# Substitution variants of a minibinder against MraZ

The target is the transcriptional regulator MraZ from Chloroflexota.

Target sequence: MFLGRFEHNLDDKSRIIIPAKYRELIKSGAYVTQGFDRNLMVLTTEVFERVVTYLNELGMTNPDARTLKRLIFSSASPVTFDKLGRFLIPAYLREFARIENHVILVGVGDYFEIWSKEEWLKQESSLQNAEVNEHRFAAFEIHTR

Starting binder sequence: GEEEKMAEIRELAKVMPPEKRREFLSLLQLLLREVRKELESGSPKAPPRVAAARFVMRALVIHFFPDDQEARDRLEEIADRIVDERIERARAQ

Folding the sequences together gives this model.
Amino acid sequence: MFLGRFEHNLDDKSRIIIPAKYRELIKSGAYVTQGFDRNLMVLTTEVFERVVTYLNELGMTNPDARTLKRLIFSSASPVTFDKLGRFLIPAYLREFARIENHVILVGVGDYFEIWSKEEWLKQESSLQNAEVNEHRFAAFEIHTR
Amino acid sequence: GEEEKMAEIRELAKVMPPEKRREFLSLLQLLLREVRKELESGSPKAPPRVAAARFVMRALVIHFFPDDQEARDRLEEIADRIVDERIERARAQ
Repeated sequence: MFLGRFEHNLDDKSRIIIPAKYRELIKSGAYVTQGFDRNLMVLTTEVFERVVTYLNELGMTNPDARTLKRLIFSSASPVTFDKLGRFLIPAYLREFARIENHVILVGVGDYFEIWSKEEWLKQESSLQNAEVNEHRFAAFEIHTR
Repeated sequence: GEEEKMAEIRELAKVMPPEKRREFLSLLQLLLREVRKELESGSPKAPPRVAAARFVMRALVIHFFPDDQEARDRLEEIADRIVDERIERARAQ
């Protein structure tokens, strides 16, 4: 299970160190793809294969099914690690997620997300998140006065 | 109802040229038809297949609305409500 939050920086070759706990969970393989927010998601091969199986069961003669398969598979890239546990984030995924240097890795149960720090701070400060945190309180307002 | 939700989806899709709009709607309706089939089957495989369909619907929305977070959020909300209401209907049987 992917848990926790980790801050890292890309190196000058756009590689990121994956926490050892996460590397263990994806040692049998993983795929990185566009996330559902302005982020990336990293899926284990097991989770990704459930999507593959579903798409294959739609039938190969259906043009719409073939289009869905292309949409999903062309945006995904296998995750490969070097000896130091670093993986290169493909340029098109970095551009989509607005990742330049500072990243936050966030566990969300069955997969983890990769956010630029800037995009993650926007997510945390969204009206839902900001309202919850700031309604805890007057401590923030008193502190900032 | 579901007809009103589909009409709202079609309205949101009008920001796209007609050719892309037709493609998006065709693909989304395929996925929604597959969800209906899975839920009507009563198969123990239906829950993971419905979850996969939701995943693909979200990827579809991102692909067609890459720069419009508001549209994506609204479309995802509407699609989720269609699926949730169908799940509730299937459980009531």

All structures and binding effects described here are computed predictions, not measurements.

## 1. Variant L60F

Predicted binding strength for the L60F variant is much higher than for the starting design, the initial reference. In binder helix 3, L60 only grazes target L68 and L71, whereas F60 rests against L68. The binder also shifts, bringing its A59 onto target F36. The larger aromatic side chain probably fills hydrophobic space that leucine leaves open, although the repositioning may contribute too. L60F is carried forward, and this variant becomes the reference.

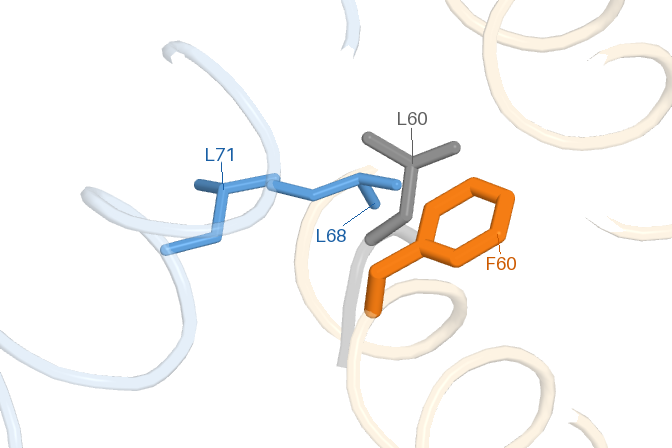
Binder substitution L60F with target L68 and L71, showing the old side chain in gray, the new one in orange and target residues in blue. In every panel, a dashed line is a polar contact in that particular model; a bond that most other predictions lack is treated as absent in the text.

## 2. Variant R58E

With R58E, modelled binding deteriorates sharply relative to the reference. R58, in binder helix 3, lies against target F36. Glutamate trades that contact for a hydrogen bond to target Y111. Elsewhere, binder F55 and F60 reach target I72 and L58, respectively, while binder E34 comes close to the like-charged target E57. The long arginine side chain, with its flat cationic end, plausibly suits the F36 ring in a way that the new contacts cannot replace.

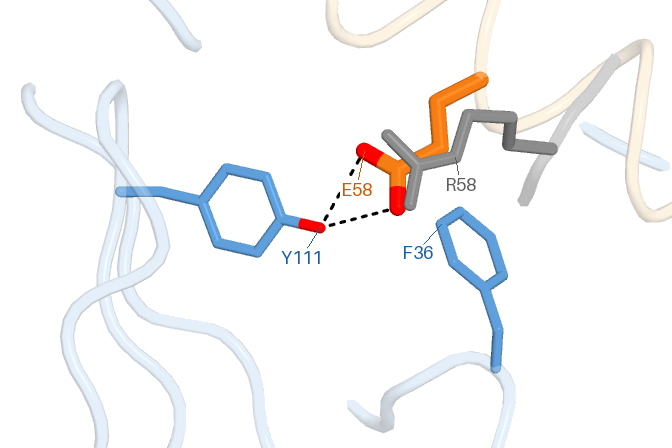
Binder substitution R58E, shown with target F36 and Y111.

## 3. Variant H63P

Consider H63P, which is predicted to worsen binding greatly. H63, in binder helix 3, hydrogen-bonds to target Q34 and sits against target L71. Proline does neither and makes only glancing contact with target L68. Because proline lacks a backbone amide hydrogen, it may also disturb the helix, so the loss could reflect both missing contacts and altered local structure.

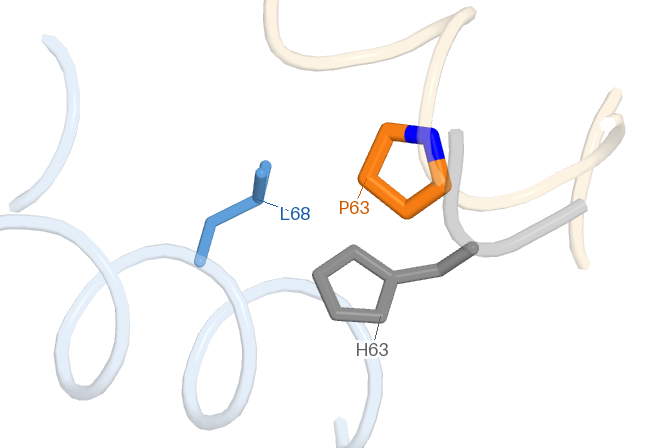
Binder substitution H63P beside target L68, with the previous binder superposed on the variant's pose.

## 4. Variant F55W

The F55W change is expected to hurt binding severely. F55, in binder helix 3, nestles among the hydrophobic target residues F36, M41, L43 and V51. With tryptophan, the binder cannot be placed reliably on the target, so no new contacts can be assigned. A reasonable inference is that this site closely matches the shape of a phenyl ring and cannot accommodate the larger indole.

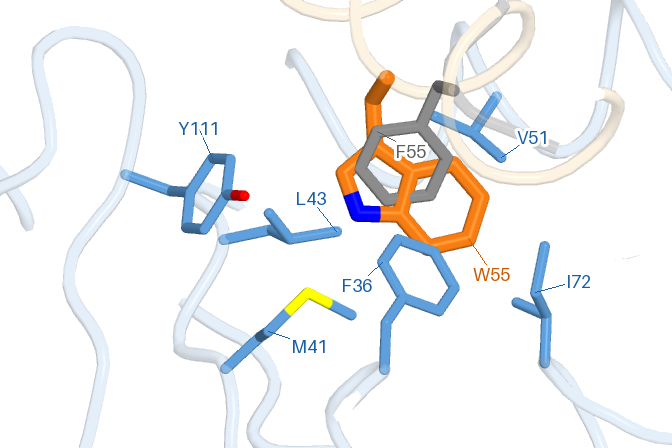
Binder substitution F55W, shown with target F36, M41, L43, V51, I72 and Y111.

## 5. Variant R58L

R58L is a large predicted loss for binding. Leucine gives up the contact that binder R58 makes with target F36 and only brushes target Y111. The binder shifts: its L30 and E34 engage target Y54, its L31 leaves that residue, and its F55 reaches target I72. An acidic and a hydrophobic replacement both lose the F36 contact, which suggests that the reach or positive charge of arginine matters here.

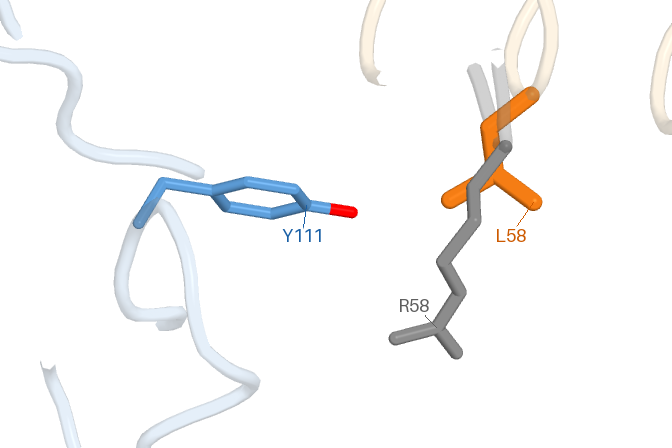
Binder substitution R58L beside target Y111, with the previous binder superposed on the variant's pose.

## 6. Variant R72M

Computed affinity for the target is reduced after R72M. R72, in binder helix 4, donates a hydrogen bond to the backbone of target F36 and lies against target D37, forming a salt bridge with it. Methionine is long and flexible but uncharged, and it keeps no stable contact with the target. In the shifted pose, binder E38 pairs with target R50, and binder F55 and F60 meet target I72 and L58. These additions apparently fall short of replacing the polar interactions of arginine.

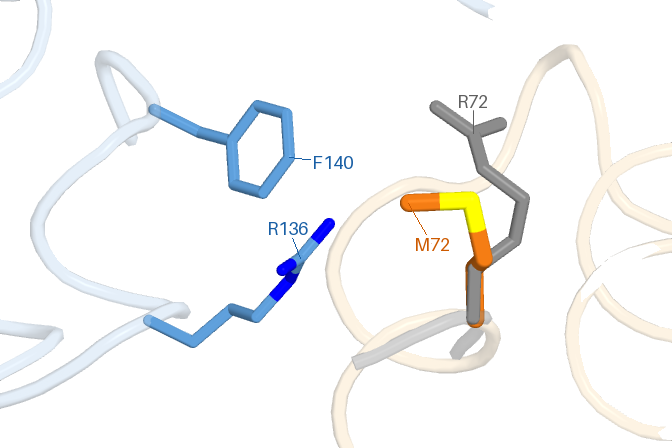
Binder substitution R72M with target R136 and F140, the previous binder overlaid on the variant's pose.

## 7. Variant A53D

Binding strength for the A53D variant is predicted to be far lower than for the reference. The methyl group of A53, in binder helix 3, sits against target Y54. The variant yields no dependable bound arrangement, so its contacts are unknown. Aspartate probably crowds the tyrosine ring and places a charge where it is poorly solvated, and it is also less favorable than alanine within a helix.

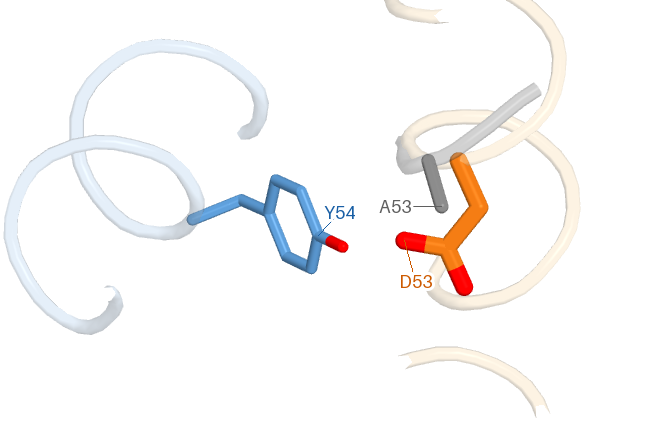
Binder substitution A53D beside target Y54, with the variant superposed on the earlier design's pose.

## 8. Variant F55S

For F55S, predicted binding deteriorates greatly relative to the reference. Serine removes the binder ring that contacts target F36, M41, L43 and V51, and the placement of the binder becomes uncertain. A small polar side chain would leave this hydrophobic site unfilled. Together with F55W, the result suggests that the position needs both nonpolar character and a particular size.

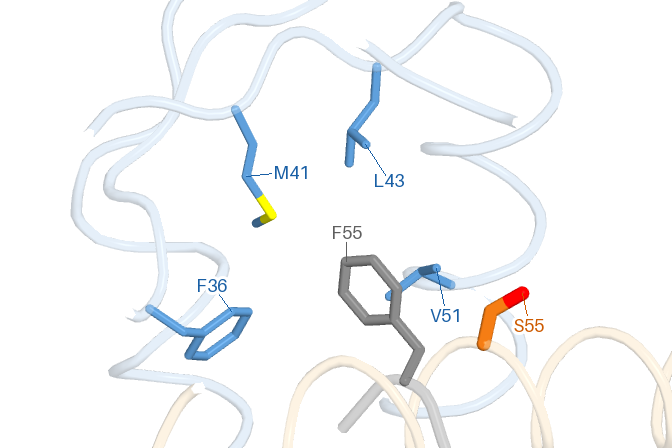
Binder substitution F55S, shown with target F36, M41, L43 and V51.

## 9. Variant R72Y

Consider R72Y, which markedly worsens modelled binding. Tyrosine leans on target F36 but loses the arginine's hydrogen bond to that residue's backbone and its salt bridge with target D37. The binder shifts, and its A59 leaves target F36. As with methionine, an uncharged side chain seems unable to serve this acidic target loop, and the rigid ring may add a steric cost.

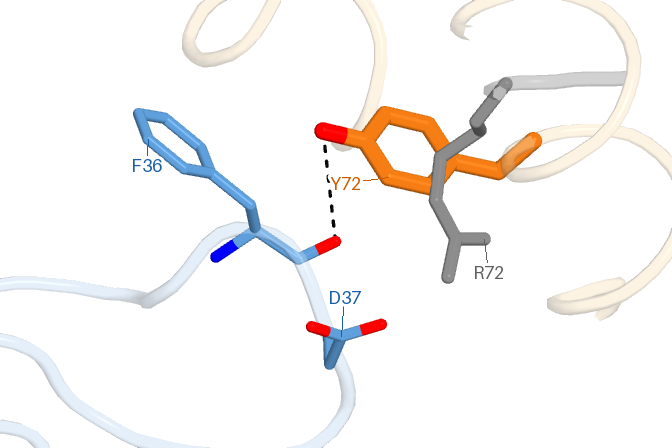
Binder substitution R72Y, shown with target F36 and D37.

## 10. Variant A59I

The A59I change hurts predicted binding substantially. A59, in binder helix 3, touches target F36. Isoleucine keeps that contact and adds target M41 and I72, so the contacts alone do not explain the loss. One possibility is that a bulky, β-branched side chain fits poorly where the helix approaches the target closely.

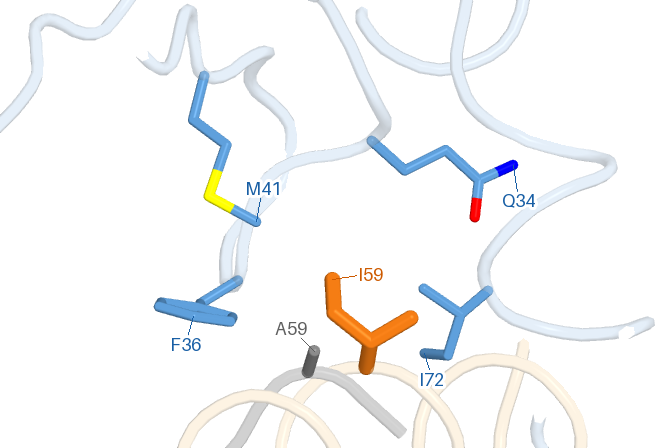
Binder substitution A59I, shown with target Q34, F36, M41 and I72.

## 11. Variant R49H

R49H is computed to be a major loss for binding. R49, in binder helix 3, lies along target Y54 and forms a salt bridge with target E57. Histidine instead contacts and hydrogen-bonds to target R50. As the pose shifts, binder A53 leaves target Y54 and binder E34 nears the similarly charged target E57, although binder A51 and F55 gain target V47 and I72. The shorter, mostly neutral histidine probably cannot cover the tyrosine and pair with the target's glutamate as arginine does.

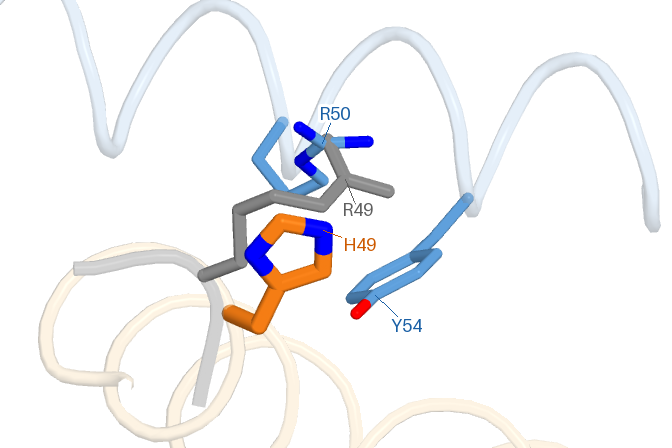
Binder substitution R49H with target R50 and Y54, the previous binder overlaid on the variant's pose.

## 12. Variant L30F

Predicted affinity for the target is improved after L30F. L30, in binder helix 2, contacts target D64 and A65. Phenylalanine retains both and extends to target L58, N62 and L68, while binder L31 loses contact with target Y54. There appears to be room here for a broad ring, which likely buries more of the target's leucine surface. L30F is carried forward with L60F, and this variant becomes the reference.

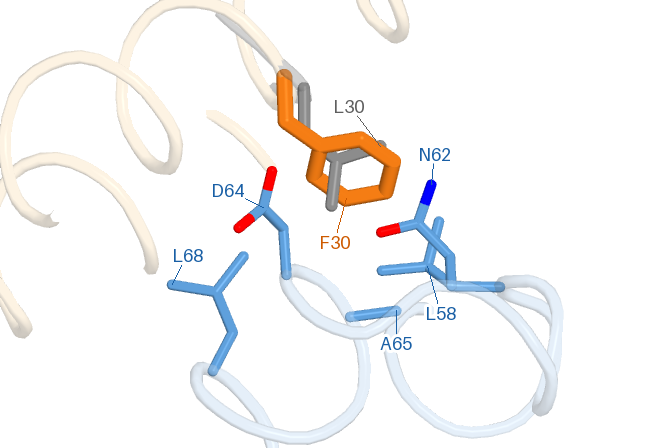
Binder substitution L30F, shown with target L58, N62, D64, A65 and L68.

## 13. Variant E34Y

Modelled binding strength for the E34Y variant is much lower than for the reference. E34, in binder helix 2, rests on target L58, whereas tyrosine meets target Y54 and the binder moves. Binder L27 loses target T67, and binder F30 loses target D64 and A65. Binder P48 gains target E46, but binder R49 is brought against the likewise positive target R50. The bulky ring may pry helix 2 from its seat, with charge repulsion adding to the cost.

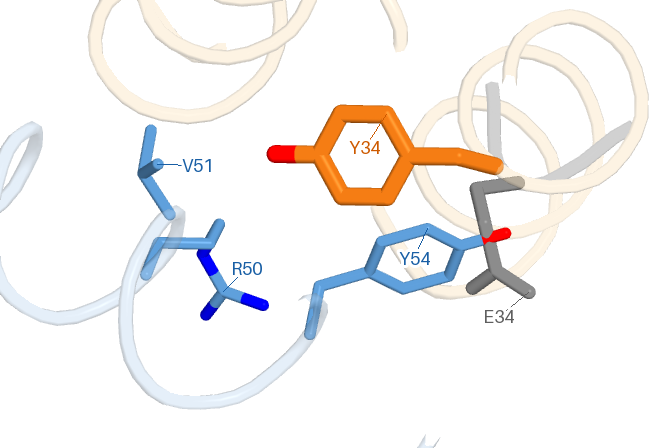
Binder substitution E34Y with target R50, V51 and Y54, the previous binder overlaid on the variant's pose.

## 14. Variant D67E

With D67E, computed binding persists essentially unchanged relative to the reference. D67, in the binder loop between helices 3 and 4, forms salt bridges with target R38 and R98, and glutamate preserves both. The backbone hydrogen bond between binder P66 and target R38 is lost without evident cost. Keeping the negative charge seems sufficient despite the longer side chain. The reference retains D67.

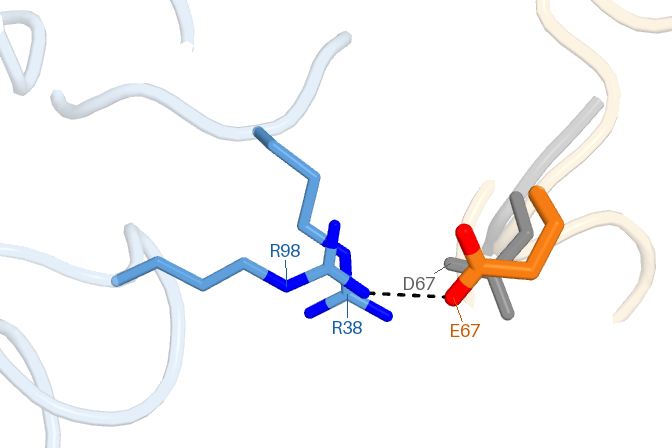
Binder substitution D67E, shown with target R38 and R98.

## 15. Variant M16L

Consider M16L, which is predicted to leave binding about the same. The position lies in a binder loop, and neither side chain contacts the target consistently. Elsewhere, binder L31 moves from target L68 to Y54, binder V56 and A59 gain target I72, and binder H63 loses its hydrogen bond to target Q34. These differences appear to be minor or to offset one another, and the substitution is not carried forward.

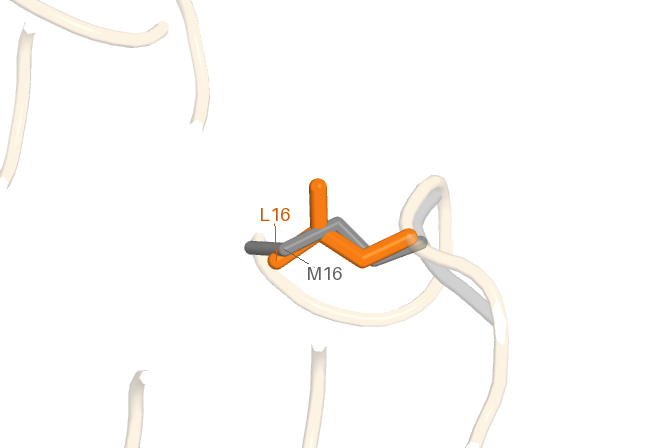
Binder substitution M16L, with no target residue near enough to be drawn.

## 16. Variant R72Q

The R72Q change is expected to hurt binding greatly. Glutamine scarcely reaches target F36 and makes neither the backbone hydrogen bond nor the salt bridge with target D37. Binder Q69 takes over the bond to the F36 backbone, abandoning target Q123. Binder I62 moves from target D37 to F36, and binder H63 loses its bond to target Q34. Methionine, tyrosine and glutamine all forfeit the salt bridge, which points to the importance of arginine's charge and length, though the contacts do not establish why methionine costs less.

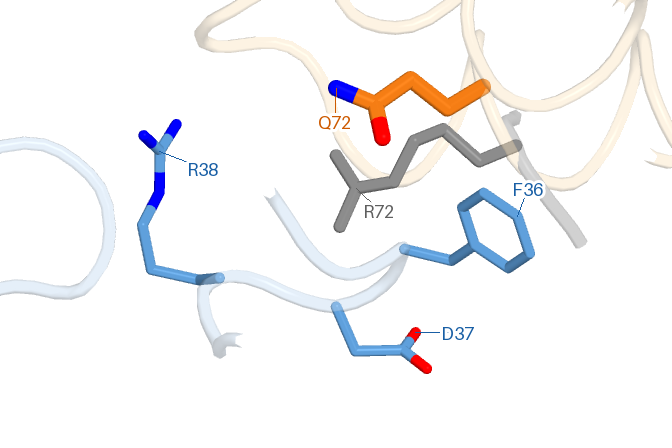
Binder substitution R72Q, shown with target F36, D37 and R38.

## 17. Variant Q69S

Q69S is binding-neutral in the prediction. Q69, in binder helix 4, hydrogen-bonds to target Q123, while the shorter serine makes only marginal contact with target D37. The lost bond probably contributes little, as is common for polar groups that water can satisfy equally well. The reference retains Q69.

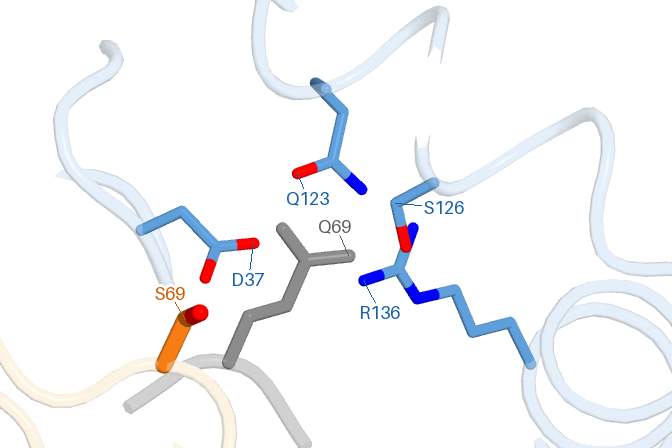
Binder substitution Q69S, shown with target D37, Q123, S126 and R136.

## 18. Variant R49E

Computed affinity for the target is strongly reduced after R49E. Binder R49's packing against target Y54 and its salt bridge with target E57 both disappear. The binder adopts a different pose, in which its E49 lies against target R50 and makes a backbone hydrogen bond with target Y54. Charge reversal would be unfavorable beside target E57, and, as with histidine, contact with target R50 does not appear to compensate.

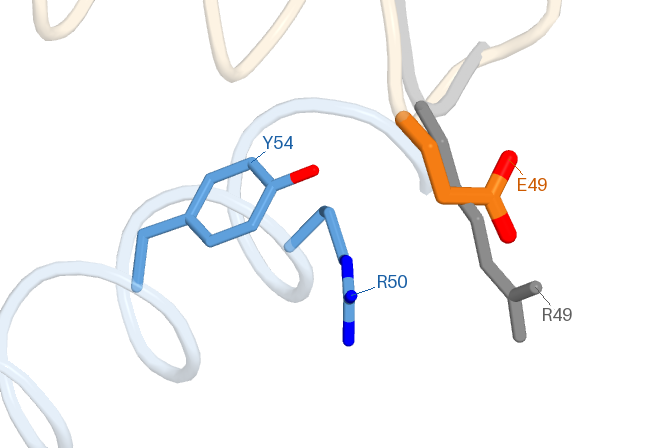
Binder substitution R49E with target R50 and Y54, the previous binder overlaid on the variant's pose.

## Final design

The best design in the series carries L60F and L30F. It is predicted to bind much more strongly than the starting design, and its interface is modelled with confidence.

Final binder sequence: GEEEKMAEIRELAKVMPPEKRREFLSLLQFLLREVRKELESGSPKAPPRVAAARFVMRAFVIHFFPDDQEARDRLEEIADRIVDERIERARAQ

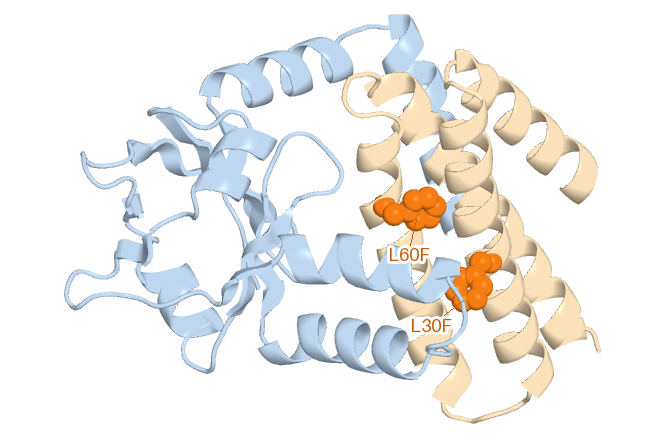
The whole final complex, with the target in pale blue, the binder in pale orange and the substituted binder side chains F30 and F60 as orange spheres.

## What the predictions favor against MraZ

The predictions favor a hydrophobic interface built on binder helix 3 and supported by helix 2. Phenylalanine is preferred to leucine at binder positions 30 and 60, where both rings meet target L68. At binder position 55, phenylalanine suits the site formed by target F36, M41, L43 and V51 far better than tryptophan or serine. Small side chains appear best at binder positions 53 and 59, where alanines face target Y54 and F36, and histidine is much preferred to proline at binder position 63.

Around this core, the predictions favor arginines on the binder: R49 against target Y54 and E57, R58 against target F36, and R72 against target D37 and the F36 backbone. Either acidic residue serves at binder position 67, opposite target R38 and R98, and binder positions 16 and 69 tolerate the substitutions tried.

The changes to avoid are replacing those arginines, resizing binder F55, adding bulk or charge at the closely packed alanines, placing proline at binder position 63 and placing tyrosine at binder position 34. Added bulk is favored only where the target seems to have room for it and the surrounding interactions largely survive.